# Tuning an antibody Fv against a YmaF family protein

The starting design is an antibody Fv that sits across several strands and neighbouring loops of its target, a YmaF family protein from Bacillales. All structures here are predicted, and every change in binding is calculated from them rather than measured.

Target: MSKQKKQAKIRIDGDHAHDFQLVFYDGALPEHVHPYKGETSYDFHHYHRIFGVTAPAPTGVPHVHKFEGTTTFDDGHKHNYAGVTGPAIPLPDGSHYHILEGETTVDARPGGPPHAHSYWGITEK

Starting design: VH: QVQLVQSGPEVKKPGTSMKISCKASGFHFNRYYIQWVRQARGQRLEWIGWILLDNGETNYAQKFQERVTITRDMSTSTAYMELSSLRSEDTAVYYCAASFYSTLIMKYWGQGTLVTVSS VL: DIQMTQSPSSLSASVGDRVTITCRASQSLPYGANWYQQKPGRAPKLLIYADDILKSGVPSRFSGSGSGTDFTLTISSLQPEDFATYYCQQWSGLPSTFGQGTKLEIK

Computed backbone of the complex, before any changes:
Amino acid sequence: MSKQKKQAKIRIDGDHAHDFQLVFYDGALPEHVHPYKGETSYDFHHYHRIFGVTAPAPTGVPHVHKFEGTTTFDDGHKHNYAGVTGPAIPLPDGSHYHILEGETTVDARPGGPPHAHSYWGITEK
Amino acid sequence: QVQLVQSGPEVKKPGTSMKISCKASGFHFNRYYIQWVRQARGQRLEWIGWILLDNGETNYAQKFQERVTITRDMSTSTAYMELSSLRSEDTAVYYCAASFYSTLIMKYWGQGTLVTVSS
Amino acid sequence: DIQMTQSPSSLSASVGDRVTITCRASQSLPYGANWYQQKPGRAPKLLIYADDILKSGVPSRFSGSGSGTDFTLTISSLQPEDFATYYCQQWSGLPSTFGQGTKLEIK
Repeated sequence: MSKQKKQAKIRIDGDHAHDFQLVFYDGALPEHVHPYKGETSYDFHHYHRIFGVTAPAPTGVPHVHKFEGTTTFDDGHKHNYAGVTGPAIPLPDGSHYHILEGETTVDARPGGPPHAHSYWGITEK
Repeated sequence: QVQLVQSGPEVKKPGTSMKISCKASGFHFNRYYIQWVRQARGQRLEWIGWILLDNGETNYAQKFQERVTITRDMSTSTAYMELSSLRSEDTAVYYCAASFYSTLIMKYWGQGTLVTVSS
Repeated sequence: DIQMTQSPSSLSASVGDRVTITCRASQSLPYGANWYQQKPGRAPKLLIYADDILKSGVPSRFSGSGSGTDFTLTISSLQPEDFATYYCQQWSGLPSTFGQGTKLEIK
């Protein structure tokens, strides 16, 4: 077993330089995740919120993140969701974020009409 | 629920143009793409281009760049795809498909429009 | 352009069989691969996106796997309604491109 570390430093910050280190093990790039938050569409007189942490994706290359979760409990029920973010959107300080969009599973409060919501969110840096 | 309804089939002569429509309904958001693909008999799906309905921004495959124009009418939530200088090789079923703003994943499809180009 | 190569081009199988269709991209796909089902005379229908995420409403007998350049669609127990042509697709580069298709025939 042989690993070769290669280091690249990137400065990302308007006021201060931040270094991060790209470490390669057997050709694999380092990975990262993003916390995210968002909201569903307003349907049937309510909406839900989404939040969580994305699945990992490679750092320093074009990428997207998978995500899944359950909405907040509102109007007596909740929904599941799963999807993939859009590509990284760069920020002036060298960091990036992603947009989350999709539709939830169908659910309802007891005795209520079955429905799904669209949702929208963004990740943190 | 999201639906895409396309205009009806067309028969065209070589050298003319065709223009097909794709009316979208059931979206809660104004920011989404309409993408266009085509499929000749027995062939794979071929991407033509997209339009972002919010601002009218387009992107075309290089193969079609000089002959295709994709437009939209925000008041009717309708996208249009026009292909000029038609040839017999353009005979195909043309599909529109919708994608959320953040991705180009074709989640919803129109029913297809057969365009036949014959002399 | 990113080329998508599907295998096999066609296959015949019996109800209840496990079926596997593969797709290879000419370069790594950072945004993953999608899979579509198309029945004769009908528009394609999205089954799976981002390699392994099942679209809502698609039966759980469909699953996807793979990463990088190699991707697989699996039907765990083939049903009569699964007779169709299946396509993989990439959207990591423009133009978006599709595989040539796999025609699945039910015995």

Numbering is sequential along each chain and follows no antibody scheme. Binder residues are marked heavy or light.

The heavy chain's CDR-H3 lies along the target strand carrying I99, E101, G102 and E103, with backbone hydrogen bonds to E101. CDR-H1 reaches target S41 and the stretch from S118 to W120. On the light chain, CDR-L1 meets the target loop from P62 to V64 and joins CDR-L3 against target P87, while CDR-L2 and the framework beside it cover target K66, A82, G83 and V84.

Each round makes one substitution in the baseline, the best design so far.

## 1. Heavy Y33R

What happens when heavy Y33R replaces an aromatic ring in CDR-H1 with a long, positively charged side chain? Predicted affinity rises, and the substitution joins the baseline.

Neither the tyrosine nor the arginine holds a steady contact with the target, and nearby heavy F29 loses its contact with target S118. The contacts do not explain the gain. An indirect effect on loop shape or charge is possible.

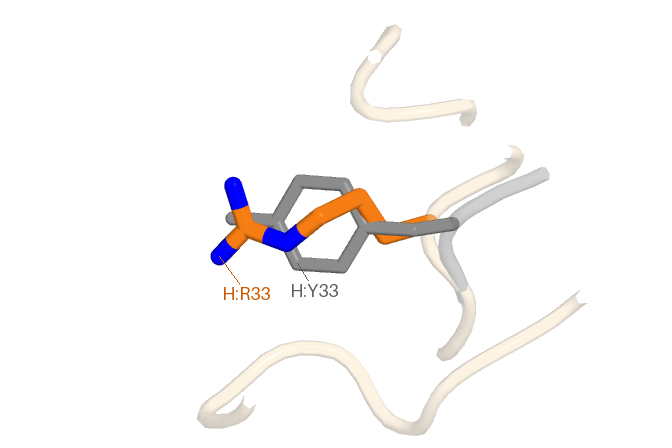
Heavy Y33R, with the old side chain in gray and the new one in orange; target residues, blue in these close-ups, are too distant to appear here. The close-ups each come from a single predicted structure, whose polar contacts are dashed; the text goes by what most predictions agree on, which may be fewer bonds.

## 2. Heavy L53I

Does moving a side-chain branch closer to the backbone matter in CDR-H2? With heavy L53I, predicted affinity stays about the same, and the baseline keeps its leucine.

Both residues are hydrophobic and equal in size, and neither engages the target, so there is probably little for the interface to register.

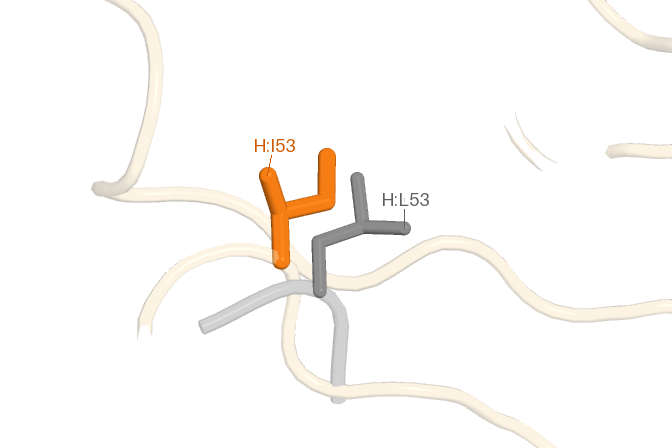
Heavy L53I, with no target residue near enough to draw.

## 3. Light D51S

What does light D51S do by removing a negative charge from CDR-L2? It leaves predicted affinity essentially unchanged and is not carried forward.

The aspartate only grazes target K66, and the serine has no lasting contact. Opposite charges can look like a useful pair, but this loose one appears to contribute little.

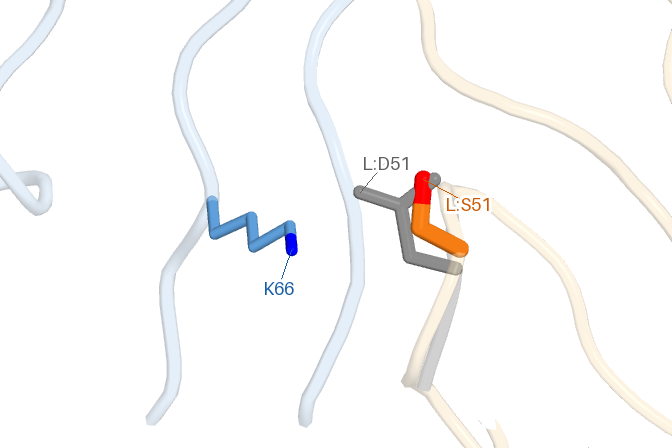
Light D51S beside target K66.

## 4. Heavy K107T

How does the design respond to heavy K107T, which trades a long, charged CDR-H3 side chain for a short, neutral one? Predicted affinity rises, so the baseline now carries both heavy Y33R and heavy K107T.

The lysine brushes target E103, whereas the threonine makes no steady contact, so no new interaction accounts for the gain. Threonine, branched next to the backbone, may suit the base of the loop better, though that is only an inference.

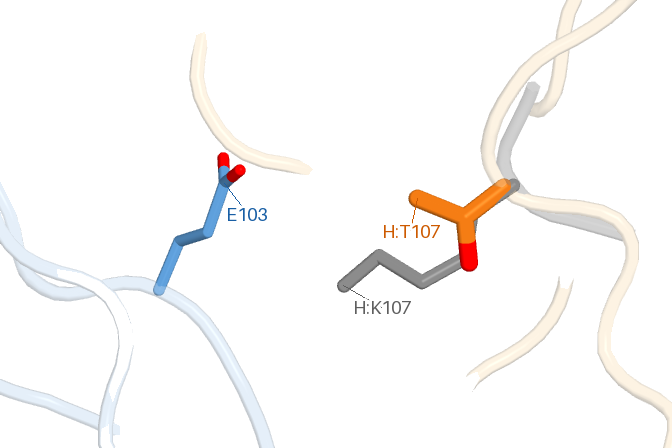
Heavy K107T beside target E103.

## 5. Light I53G

What follows when light I53G removes a CDR-L2 side chain altogether? Predicted affinity falls, and the isoleucine stays.

The isoleucine rests against target K66 and G83, where its hydrocarbon can complement the lysine's nonpolar stem and the flat surface at a glycine. Light G53 keeps neither contact, and the binder shifts. Heavy R31 gains a salt bridge to target E101 and light Y49 a hydrogen bond to the backbone of target G83, while light W91 leaves target P87. The new polar contacts apparently cannot repay the lost packing, and glycine may also loosen the loop.

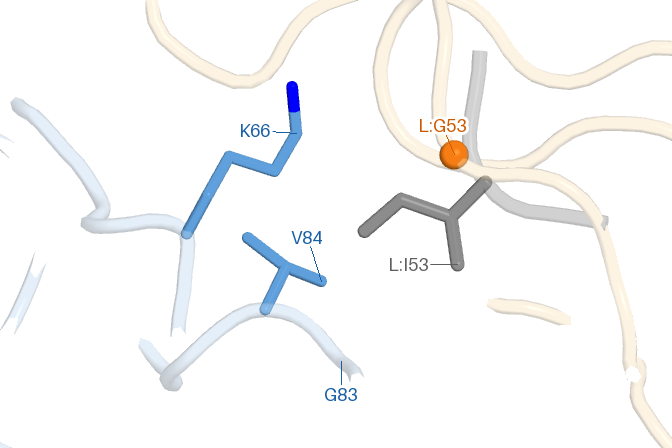
Light I53G with target K66, G83 and V84.

## 6. Light Y49W

How does a larger aromatic ring fare in the framework just before CDR-L2? Light Y49W makes predicted affinity fall sharply and is set aside.

The tyrosine lies over target G83 and V84 and hydrogen-bonds to the backbone of target A82. Tryptophan still covers G83 and V84 but loses that bond. The binder moves, bringing heavy R31 against target W120 and taking light I53 off target K66. The site seems to need tyrosine's particular pairing of ring and hydroxyl, although this round cannot separate the lost bond from the added bulk.

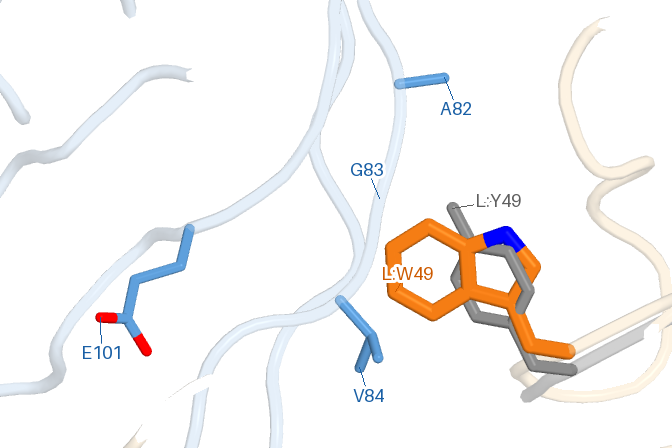
Light Y49W with target A82, G83, V84 and E101.

## 7. Light Y31S

What if light Y31S keeps a hydroxyl in CDR-L1 but drops the ring? The result is a steep fall in predicted affinity, and the baseline stands.

The tyrosine nestles among target P62, H63, V64 and P87, whose rings and nonpolar surfaces suit an aromatic partner. Serine merely skims target L22 and V64. As the binder repositions, light Y49 loses target V84, light I53 loses target K66, and light W91 moves from target P87 to V84, while heavy R31 settles on target W120. These scattered changes suggest that the ring helps seat the whole light chain.

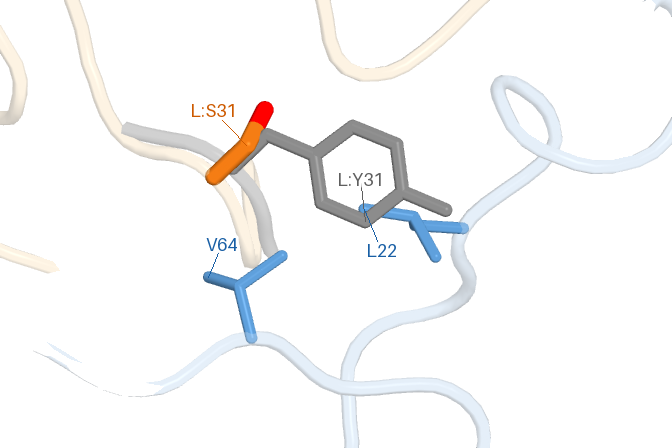
Light Y31S with target L22 and V64, the old binder superimposed on the new pose.

## 8. Heavy H28L

Does a purely hydrophobic residue in place of a CDR-H1 histidine make a difference? Predicted affinity holds about level with heavy H28L, so the histidine remains.

In the baseline, the histidine touches target S41 and hydrogen-bonds to target D43. Leucine gives up both interactions, while heavy R31 gains contact with target W120. Either the histidine's contacts are worth little or the new one offsets them.

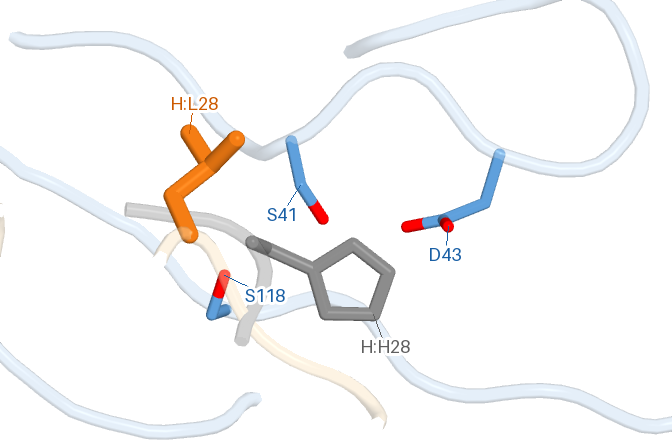
Heavy H28L with target S41, D43 and S118.

## 9. Heavy H28Y

And what about a larger ring at the same position, heavy H28Y? Predicted affinity again hardly moves, and the baseline is unchanged.

Tyrosine has only a glancing contact with target S41 and loses the bond to target D43. This time nothing is gained elsewhere, which favors the view that the histidine's contacts with this target loop add little.

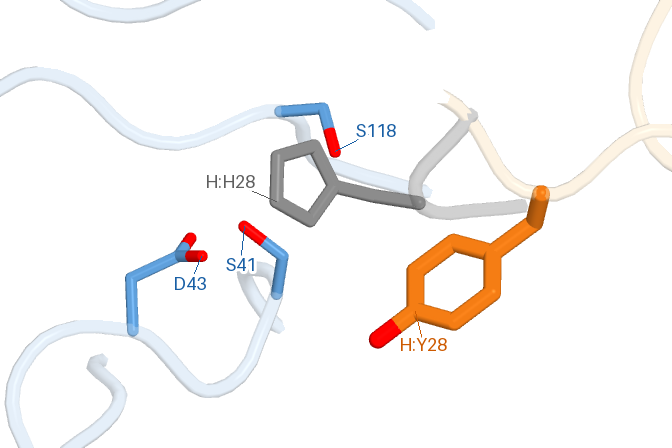
Heavy H28Y with target S41, D43 and S118.

## 10. Heavy S102A

What is the effect of deleting a CDR-H3 hydroxyl through heavy S102A? There is no clear change in predicted affinity, and serine is retained.

The serine leans on target I99 and hydrogen-bonds to target E101 through both backbone and side chain. Alanine preserves the I99 contact and the backbone bond, and heavy R31 comes to rest on target W120. The hydroxyl looks dispensable, perhaps because water can satisfy the glutamate about as well.

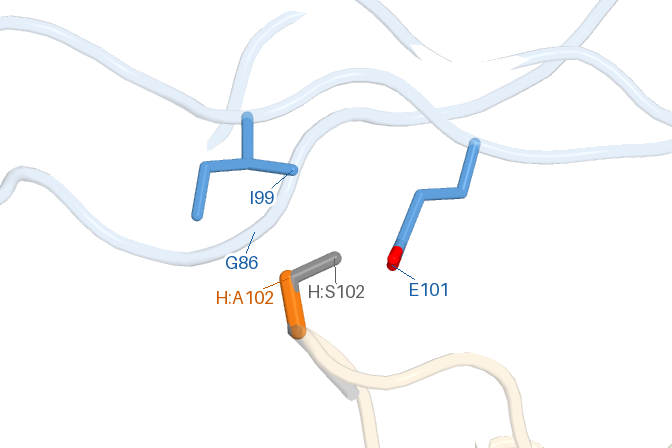
Heavy S102A with target G86, I99 and E101.

## 11. Heavy R31N

Where does heavy R31N lead, with a short, neutral amide replacing a CDR-H1 arginine? Predicted affinity falls, and the substitution is dropped.

The arginine lightly touches target E101 and W120. Asparagine keeps only a faint contact with E101, and the binder changes position. Arginine's reach and its attraction to the glutamate may help orient the Fv, but such slight contacts make this explanation tentative.

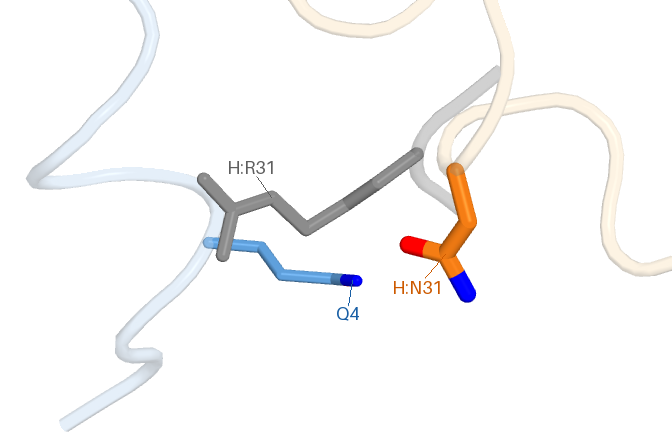
Heavy R31N with target Q4, the old binder superimposed on the new pose.

## 12. Heavy F29Y

What comes of adding a hydroxyl to a CDR-H1 ring? Heavy F29Y leaves predicted affinity roughly where it is and does not enter the baseline.

Although the phenylalanine meets the target in the starting design, it has no steady contact in the current baseline. Tyrosine hydrogen-bonds to target E101 and lies against target W120. These additions bring no clear benefit, possibly because the cost of stripping water from the polar groups cancels the gain.

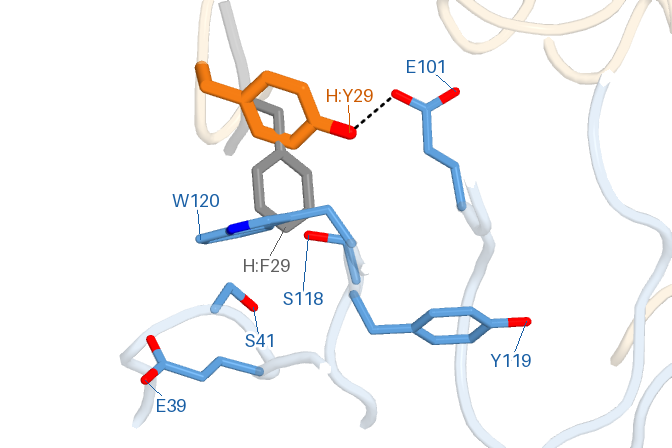
Heavy F29Y with target E39, S41, E101, S118, Y119 and W120.

## 13. Light D52T

How does CDR-L2 take the loss of its other aspartate, in light D52T? Predicted affinity is about the same, so the aspartate stays.

Its salt bridge with target K66 becomes a hydrogen bond from the threonine, and heavy R31 gains contact with target W120. A neutral polar partner seems to serve the lysine about as well as a charged one, though the added contact could mask a small cost.

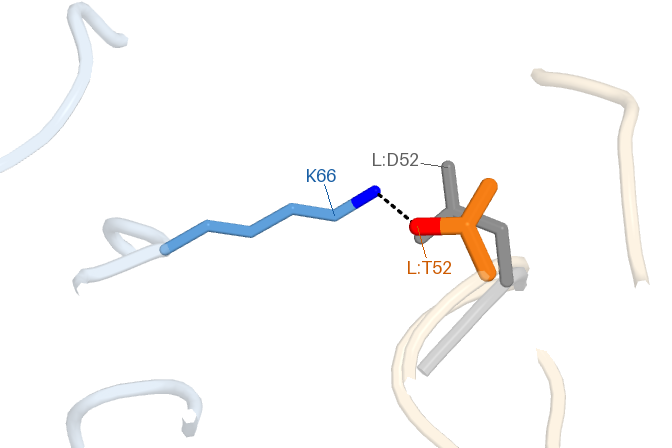
Light D52T beside target K66.

## 14. Heavy I105L

Does exchanging one isomer for another matter in CDR-H3? With heavy I105L, predicted affinity falls a long way, and the baseline keeps isoleucine.

Both side chains only just reach target V84, and the other change is that heavy R31 gains contact with target W120. The contacts do not explain so large a loss. Isoleucine's branching may support the shape of CDR-H3 or its fit against the light chain.

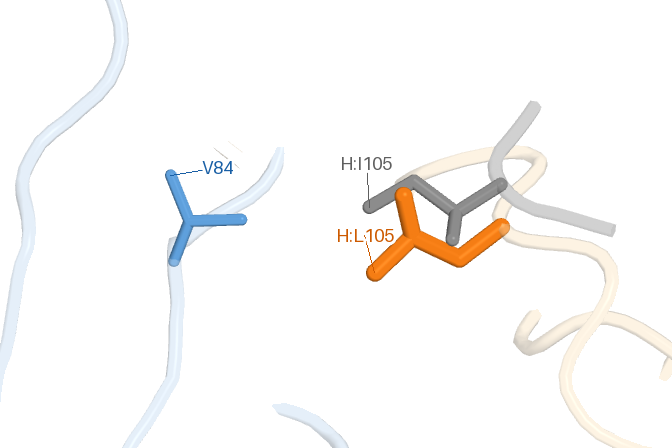
Heavy I105L beside target V84.

## 15. Light Y31R

What happens when light Y31R puts a long, charged side chain into CDR-L1? Predicted affinity falls steeply, and tyrosine keeps its place.

Arginine retains the tyrosine's contacts with target V64 and P87 but loses those with P62 and H63. Light P30 also parts from target P62, light Y49 from target V84, and light I53 from target K66. A new salt bridge between light D51 and target K66 does not rescue the design. Together with the serine result, this suggests that the site favors a broad aromatic ring, for which neither length nor a hydroxyl can stand in.

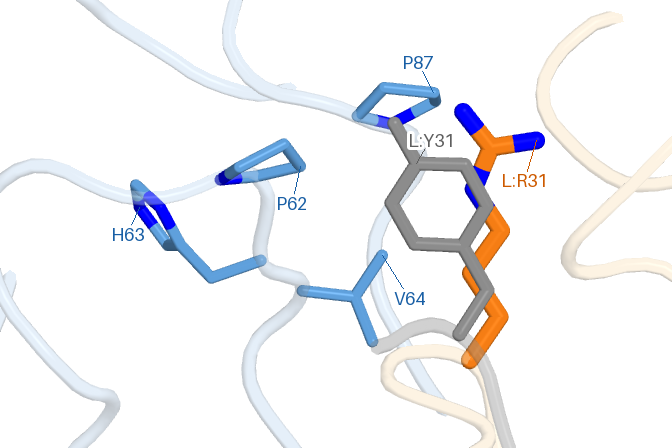
Light Y31R with target P62, H63, V64 and P87.

## The final design and what the target wants

The best design overall carries heavy Y33R and heavy K107T, and its predicted affinity is far above that of the start.

Final design: VH: QVQLVQSGPEVKKPGTSMKISCKASGFHFNRYRIQWVRQARGQRLEWIGWILLDNGETNYAQKFQERVTITRDMSTSTAYMELSSLRSEDTAVYYCAASFYSTLIMTYWGQGTLVTVSS VL: DIQMTQSPSSLSASVGDRVTITCRASQSLPYGANWYQQKPGRAPKLLIYADDILKSGVPSRFSGSGSGTDFTLTISSLQPEDFATYYCQQWSGLPSTFGQGTKLEIK

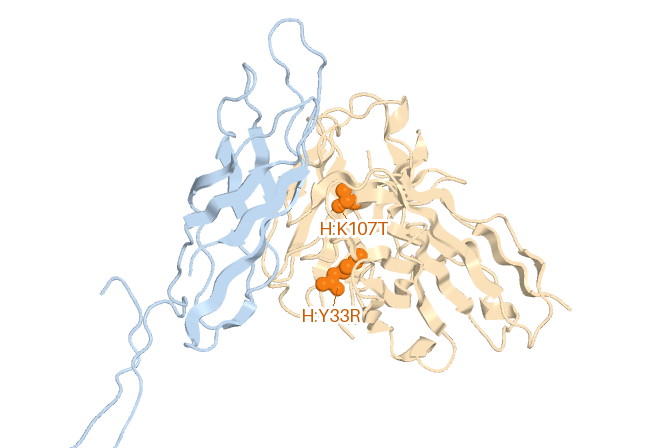
The whole final complex, with the target in pale blue, the binder in pale orange and the side chains that differ from the start as orange spheres.

In the confidently predicted final interface, heavy F100, Y101, S102 and Y108 follow the target strand from I99 to E103. The backbone bonds to target E101 persist from the start. The aromatic residues here are never varied, so their individual worth is unknown.

The clearest preferences lie on the light chain. The predictions favor tyrosine at light 31 against target P62, H63, V64 and P87, tyrosine at light 49 to cover target G83 and V84 and bond to the A82 backbone, and a hydrophobic side chain such as isoleucine at light 53. They disfavor serine or arginine at light 31, tryptophan at light 49 and glycine at light 53.

On the heavy chain, the predictions favor arginine at 31 and 33, isoleucine at 105 and threonine at 107, although all have little or no direct contact with the target. They count against asparagine at heavy 31 and strongly against leucine at heavy 105. The substitutions tried at heavy 28, 29, 53 and 102 and at light 51 and 52 make little difference. Overall, the predictions reward preserving the light chain's close fit and treating even conservative changes near the interface with care, while an extra hydrogen bond or salt bridge alone is a poor guide to improvement.